Q: The target is a bacterial bleomycin resistance protein, with this sequence: MEWNPLVPELTVTELARSLRFYVDGVGFAVRYTREDPPFAYLDLDGAQIMLEQDHESAWVTAAPEHPRGRGLNLQIEVPDVSAARDRLLAAGHDAFRELHESRSRVGDGWESQREYLVLDPDGYLIRLVQIL

The starting binder is this nanobody: EVQLLESGGGEVQPGGSLRLSCAASGFTLSSDIMSWYRQAPGKQREWVSTILFEGFKLYAESVKGRFTISRDNAKNTLYLQMSSLRAEDTAVYYCARSHEISVEGGGAGVDVWGQGTLVTVKP

A model of the two together, with the target as the first chain:
């Protein structure tokens, strides 16, 4: 597997909790993981993110405060946003913005999409999108 | 000395079940990444399943829903419960300890391997 040219890395308070959100909830697969420091590389049909648990030597610009990632959000295309929503709700992750349909300009045309917004366990804003 | 010893392999009909065991000695397996790998004749070794130290479980897509990884910390033993077995599950199964895994790497990050136990699913 090749790494994408850009792969966001999110610092997380507890890797296993984040894996429940991204793997069991959203539908990512783990491609690589390690325990020192706890870290995982995730992939969902080419959407790639890294999760690294907080540690003393982490490269952070300031002490992270909940909600993390203020001013940043990640749009992630998923095959079935309604199914992901249902799994995330069952796991106790309420909507930041409820399921809705929208249109976006893409070049000279438009694409319709279904979108669901949710905060991950550390407050990172995640936009799950299904292209219609 | 650090050792992993698998058992529980054998012949089984399609749709059957087996439970593999892996006894660990020389270390406490609950503190490590513990995995099962398998290798069919003439094929590369492939990752099957992993249990992380906090108990989070990972499965290869080919076995998800059919295999269950678990451990018994009191017995220092790792398990793989296999059900709905298919001919393509025929392989030597290896227990493994590592500080990292790559699901495509065939076990490059493994630092301790077991000797393996053969599972044969008749066609």
């Amino acid at each position: 597997m090749e790494w994408n040219p850009l792969v966001p890395e999110l610092t997380v308070t507890e890797l296993a909790r984040s894996l429940r959100f991204y793997v069991d909830g959203v539908g990512f697969a783990v491609r690589y993981t390690r325990e020192d420091p706890p870290f995982a590389y995730l992939d969902l049909d080419g959407a790639q993110i890294m999760l690294e648990q907080d540690h003393e030597s982490a490269w952070v610009t300031a002490a992270p405060e909940h909600p993390r990632g203020r001013g940043l959000n990640l749009q992630i295309e998923v095959p079935d946003v309604s199914a992901a929503r249902d799994r995330l709700l069952a796991a106790g992750h309420d909507a930041f913005r409820e399921l809705h349909e929208s249109r976006s300009r893409v070049g000279d045309g438009w694409e319709s999409q279904r979108e669901y917004l949710v905060l991950d366990p550390d407050g990172y804003l995640i936009r799950l999108v299904q292209i219609l | 000395e650090v050792q992993l010893l698998e058992s529980g392999g054998g012949e089984v009909q399609p749709g059957g079940s087996l439970r593999l065991s892996c006894a660990a000695s020389g270390f406490t397996l609950s503190s490590d990444i513990m995995s099962w790998y398998r290798q069919a004749p003439g094929k590369q070794r492939e990752w099957v399943s992993t249990i992380l130290f906090e108990g989070f479980k990972l499965y290869a897509e080919s076995v998800k829903g059919r295999f269950t990884i678990s451990r018994d910390n009191a017995k220092n033993t790792l398990y793989l419960q296999m059900s709905s077995l298919r001919a393509e599950d025929t392989a030597v199964y290896y227990c493994a300890r590592s500080h990292e895994i790559s699901v495509e790497g065939g076990g490059a990050g493994v630092d301790v391997w077991g000797q393996g136990t053969l599972v044969t699913v008749k066609p």

How does it sit on the target?

A: Its CDR3 loop runs along a target strand, with binder His99, Ile101 and Val103 making backbone hydrogen bonds to target Glu35, Thr33 and Arg31, respectively. In CDR1, Ile33 rests against target Arg34 and Glu35, while Phe56 in CDR2 lies on a target helix. All structures and binding effects here are predicted rather than measured. Numbering is sequential along each chain, not by an antibody scheme.

Q: What happens with p.Asp32His and p.Ile33Lys in the binder's CDR1?

A: The variant ranks far lower than the start, which remains the running best. Binder Asp32 sits near the like-charged target Glu35, so removing that charge looks attractive. But lysine also replaces Ile33, which packs against target Arg34 and Glu35, and its positive charge may clash with the arginine. No reliable pose emerges to check this.

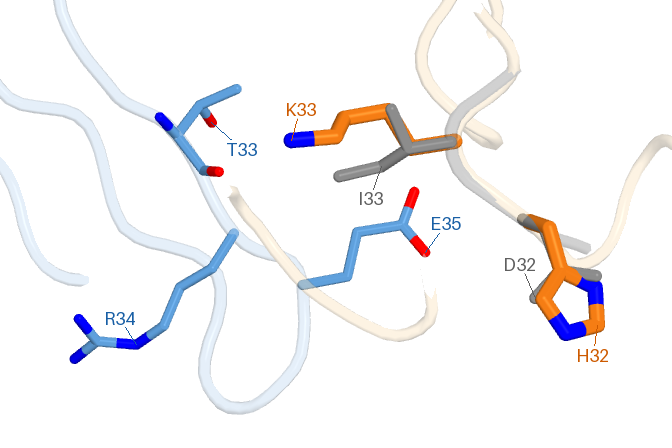
Binder swaps p.Asp32His and p.Ile33Lys laid onto the earlier pose, with old side chains gray, new ones orange, and target Thr33, Arg34 and Glu35 blue. The close-ups each come from a single predicted structure, whose polar contacts are dashed; only those that persist from model to model count as bonds in the text.

Q: What about p.His99Lys and p.Ser102Phe in CDR3?

A: Predicted affinity is higher, and this becomes the running best. Lys99 keeps the backbone bond to target Glu35, and its charge may suit that acidic neighbour. Where Ser102 only grazes target Arg31 and Tyr32, Phe102 packs against the tyrosine. Either swap, or both, could supply the gain.

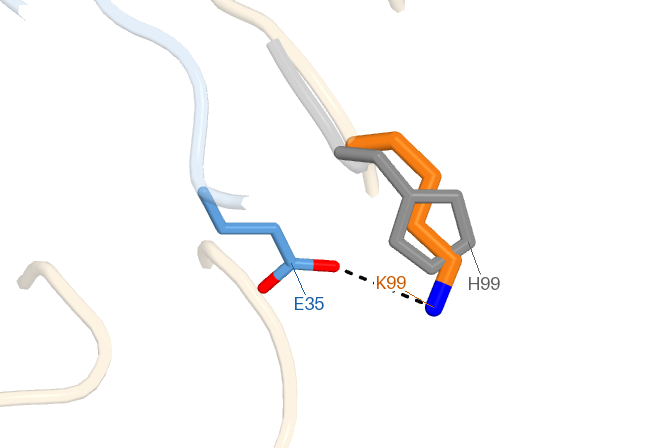
Binder swap p.His99Lys beside target Glu35.

Q: How do p.Phe56Val and p.Phe102Leu fare?

A: They rank about level with the running best, so neither is kept. Binder Phe56 covers Leu19, Arg20, Val23 and Asp24 on the target helix, whereas the smaller valine meets Ala16 and Leu19. Binder Leu102 still leans on target Tyr32. Aromatic rings appear dispensable at both positions.

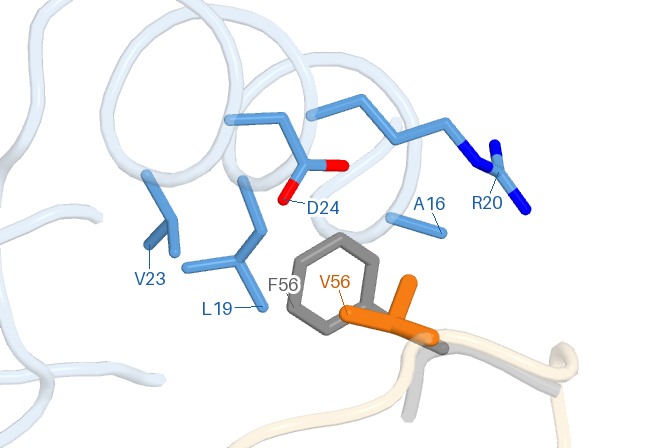
Binder swap p.Phe56Val with target Ala16, Leu19, Arg20, Val23 and Asp24.

Q: And p.Glu100Phe with p.Glu104Trp?

A: The modelled interaction gets much weaker. In the running best, Glu100 hydrogen-bonds to target Tyr32 and packs against it and Arg34, while binder Glu104 forms a salt bridge with target Arg31. The variant cannot be placed with confidence. Bulky, uncharged rings probably suit this arginine-bearing stretch less well than acids, though the two swaps cannot be separated.

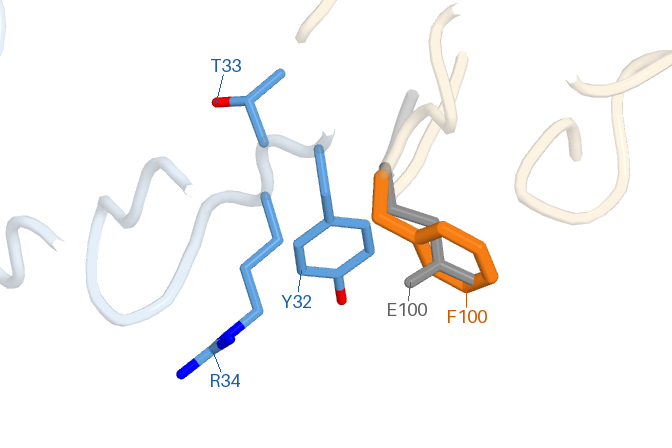
Binder swap p.Glu100Phe with target Tyr32, Thr33 and Arg34.

Q: What do p.Phe53Leu and p.Val103Glu do?

A: Predicted affinity is far lower. Binder Phe53, in CDR2, only brushes target Glu35, but binder Val103 both pairs its backbone with target Arg31 and packs against it. Glutamate might seem a natural partner for arginine, yet it favors strand geometry less than valine does. That is only a possible cause, since position 53 also changes and the variant's pose is uncertain.

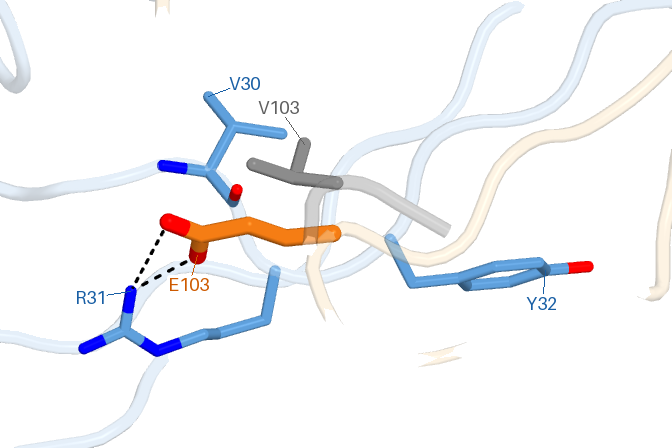
Binder swap p.Val103Glu with target Val30, Arg31 and Tyr32.

Q: How does the variant with p.Asp32Tyr and p.Val110Ala compare?

A: It ranks about the same, and the running best stands. Tyr32 in the binder removes the like-charge pairing with target Glu35 but makes only glancing contact there. Position 110, in CDR3, has no lasting target contact with either side chain. Binder Ile33 gains packing against target Thr33. The nearby like charges seem to cost little.

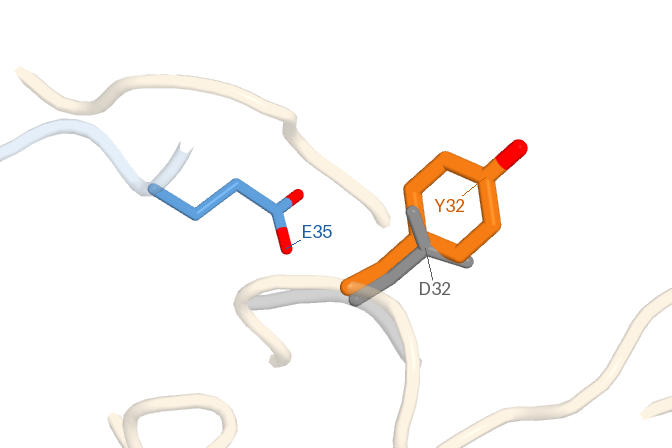
Binder swap p.Asp32Tyr beside target Glu35.

Q: What about p.Phe56Ile together with p.Val103Glu?

A: This ranks far below the running best. The swaps replace the ring lying on the target helix and the valine against target Arg31, leaving no dependable pose. Because valine is tolerated at 56, and Glu103 appears in another much lower-ranked variant, suspicion falls mainly on the glutamate.

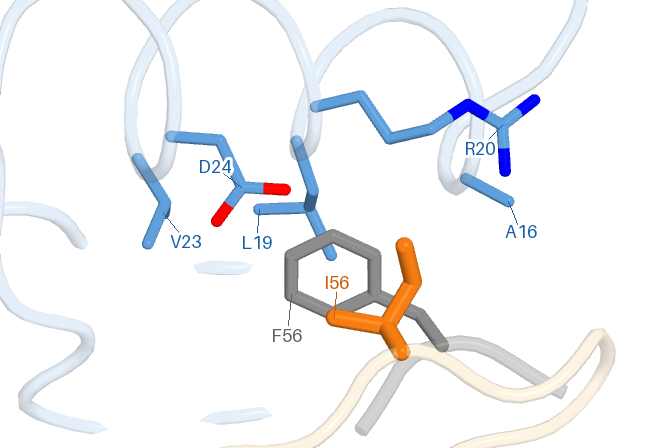
Binder swap p.Phe56Ile with target Ala16, Leu19, Arg20, Val23 and Asp24.

Q: And the neighbouring swaps p.Ile101Leu and p.Phe102Ala?

A: Predicted affinity is essentially unchanged, so the pair is not carried forward. Leu101 keeps the backbone bond to target Thr33 and adds packing there, while Ala102 trades the ring's contact with target Tyr32 for a light touch on Arg31 and Tyr32. Binder Phe53 also gains contact with target Pro38. Gains and losses may cancel, or the ring at 102 may matter little.

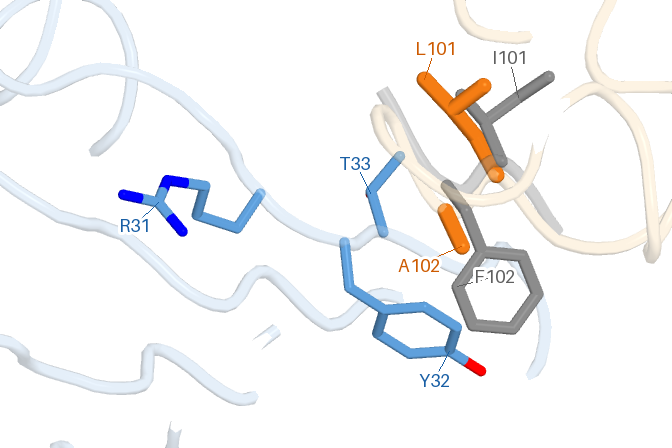
Binder swaps p.Ile101Leu and p.Phe102Ala with target Arg31, Tyr32 and Thr33.

Q: What if p.Ile101Leu comes with p.Ile33Gln?

A: The modelled interaction gets stronger, and both swaps enter the running best. Ile33 packs against target Arg34 and Glu35; Gln33 instead hydrogen-bonds to target Thr33, with a backbone hydrogen bond and packing at Glu35. Leu101 retains its backbone bond to target Thr33, while binder Glu100 loses its packing against target Arg34. The new polar contacts may help, but leucine could contribute too.

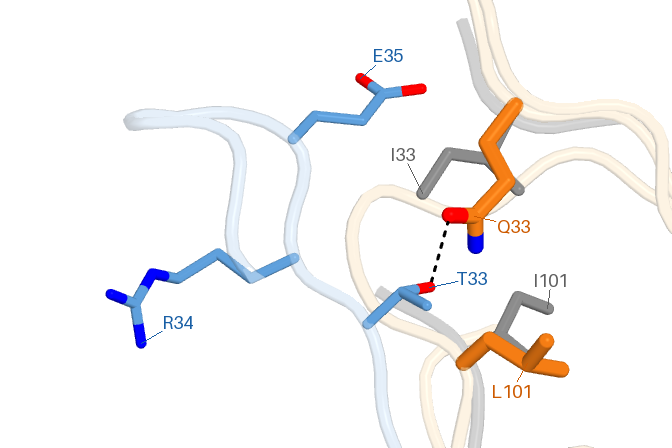
Binder swaps p.Ile33Gln and p.Ile101Leu with target Thr33, Arg34 and Glu35.

Q: Where do p.Leu101Phe and p.Val103Ala place the design?

A: It ranks lower, and neither swap is kept. Both backbone bonds, to target Thr33 and Arg31, survive, and Ala103 still rests against the arginine. The contacts therefore do not explain the drop.

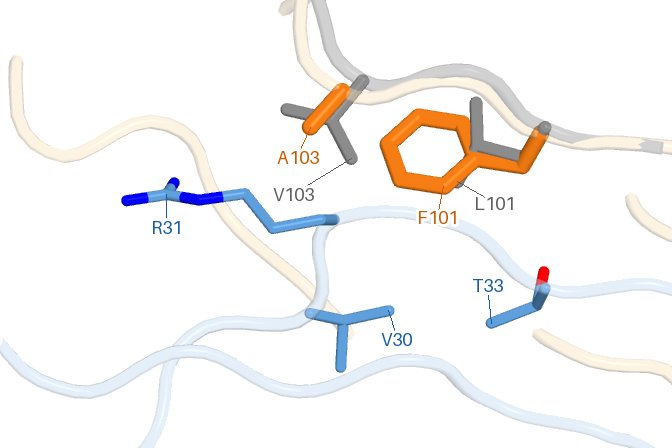
Binder swaps p.Leu101Phe and p.Val103Ala with target Val30, Arg31 and Thr33.

Q: What comes of p.Leu52Arg and p.Phe56Tyr in CDR2?

A: Predicted affinity is much lower. Binder Leu52 just reaches target Leu19 and Thr33, and Phe56 lies across the target helix. Arginine brings length and charge, and tyrosine adds a hydroxyl, either of which could be costly to bury near Leu19. Without a trustworthy pose, this remains an inference.

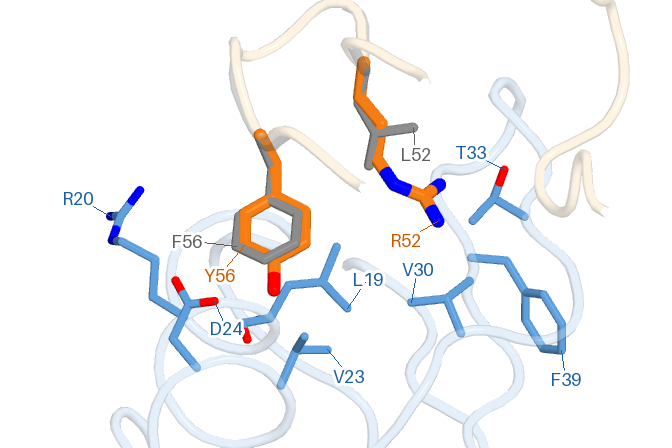
Binder swaps p.Leu52Arg and p.Phe56Tyr laid onto the earlier pose, with target residues including Leu19, Val23, Asp24 and Thr33.

Q: How about p.Leu101Tyr and p.Phe102Val?

A: The variant ranks far lower. In the running best, Leu101 bonds through its backbone to target Thr33 and Phe102 rests on target Tyr32; the new contacts cannot be assigned reliably. Since leucine and alanine are tolerated at 102, the large ring at 101 is the likelier problem. That fits the Phe101 variant too, though neither ring is tested alone.

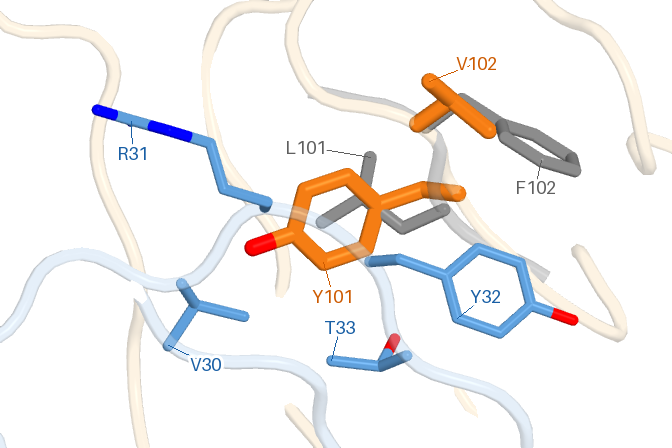
Binder swaps p.Leu101Tyr and p.Phe102Val with target Val30, Arg31, Tyr32 and Thr33.

Q: And p.Phe56Asp with p.Leu101Met?

A: Together they make the modelled interaction much weaker. No convincing pose results, but aspartate would put a short, charged side chain where Phe56 covers the target's nonpolar Leu19 and Val23 and acidic Asp24. Lost packing and repulsion are plausible causes. Methionine, at the position paired with target Thr33, may share the responsibility.

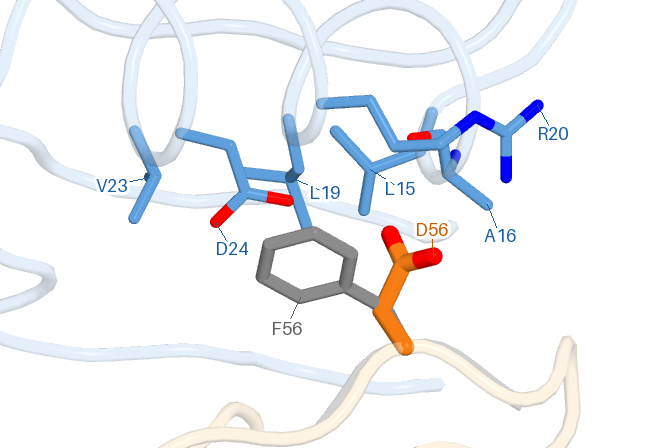
Binder swap p.Phe56Asp laid onto the earlier pose, with target residues including Leu19, Arg20, Val23 and Asp24.

Q: What happens with p.Gln33Ile and p.Phe53Pro?

A: This variant ranks higher and becomes the running best. The restored Ile33 gives up glutamine's hydrogen bonds but packs against target Thr33, Arg34 and Glu35. Position 53 shifts its contact from target Pro38 to Glu35. Binder Glu100 regains packing with target Arg34, and Leu101 gains it with target Thr33. Around target Glu35, binder Lys99 loses a salt bridge, and binder Glu54 replaces Asp32 as the nearby like charge. Proline may shape CDR2 for a closer overall fit, but its share is not isolated.

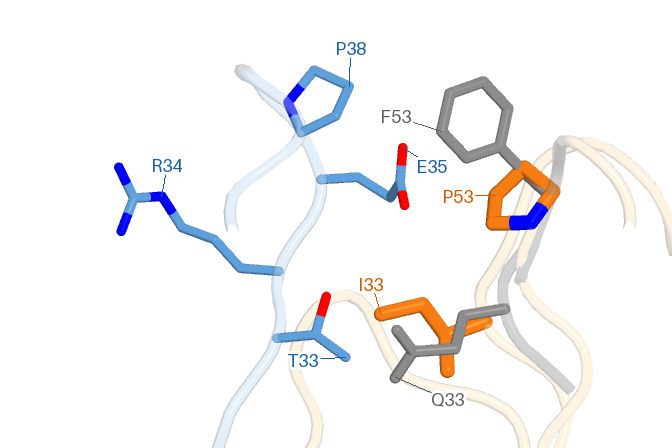
Binder swaps p.Gln33Ile and p.Phe53Pro with target Thr33, Arg34, Glu35 and Pro38.

Q: How do p.Glu100Tyr and p.Val103Asp compare?

A: Predicted affinity is far lower, so the running best stays. The swaps replace the glutamate contacting target Tyr32 and Arg34 and the valine against target Arg31, and the variant has no well-defined placement. This echoes the other variants with a ring at 100 or an acid at 103, so either could be responsible.

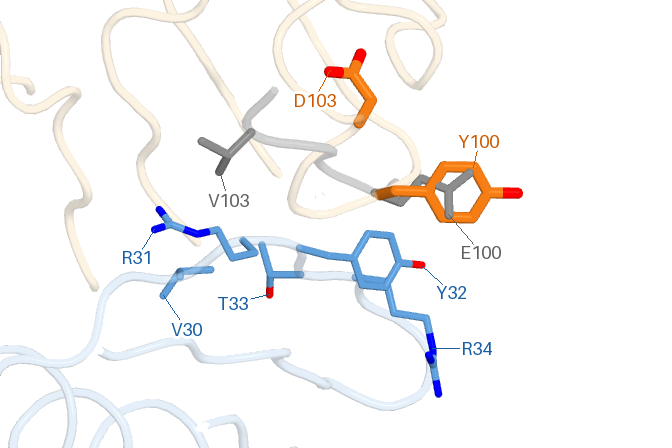
Binder swaps p.Glu100Tyr and p.Val103Asp laid onto the earlier pose, with target Val30 through Arg34.

Q: Which design is best overall?

A: The one carrying p.Phe53Pro, p.His99Lys, p.Ile101Leu and p.Ser102Phe. It ranks far higher than the start, with moderate confidence in its predicted interface. Its sequence is: EVQLLESGGGEVQPGGSLRLSCAASGFTLSSDIMSWYRQAPGKQREWVSTILPEGFKLYAESVKGRFTISRDNAKNTLYLQMSSLRAEDTAVYYCARSKELFVEGGGAGVDVWGQGTLVTVKP

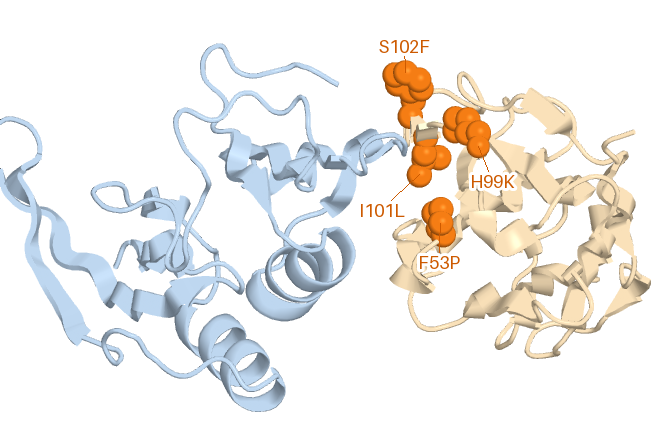
The whole final complex, with the target pale blue, the binder pale orange, and side chains that differ from the start as orange spheres.

Q: What does this target want from a binder?

A: The predictions favor a CDR3 whose backbone at 99, 101 and 103 pairs with target Glu35, Thr33 and Arg31. The preferred loop has lysine at 99, leucine or isoleucine at 101, valine at 103, and glutamates at 100 and 104, which in the best design hydrogen-bond to target Tyr32 and the Met1 backbone. Binder Phe102 packs against target Tyr32, though smaller residues can serve.

Around that loop, they favor nonpolar packing: binder Ile33 against target Thr33 through Glu35, Pro53 against target Glu35, Leu58 against target Val30, and phenylalanine or valine at 56 on the target helix. They disfavor variants with acids at 103, aromatic rings at 100, 101 or 104, positive charges at 33 or 52, or polar groups at 56. Every variant changes two positions, so each preference is an inference, firmest where it recurs, as with acids at 103.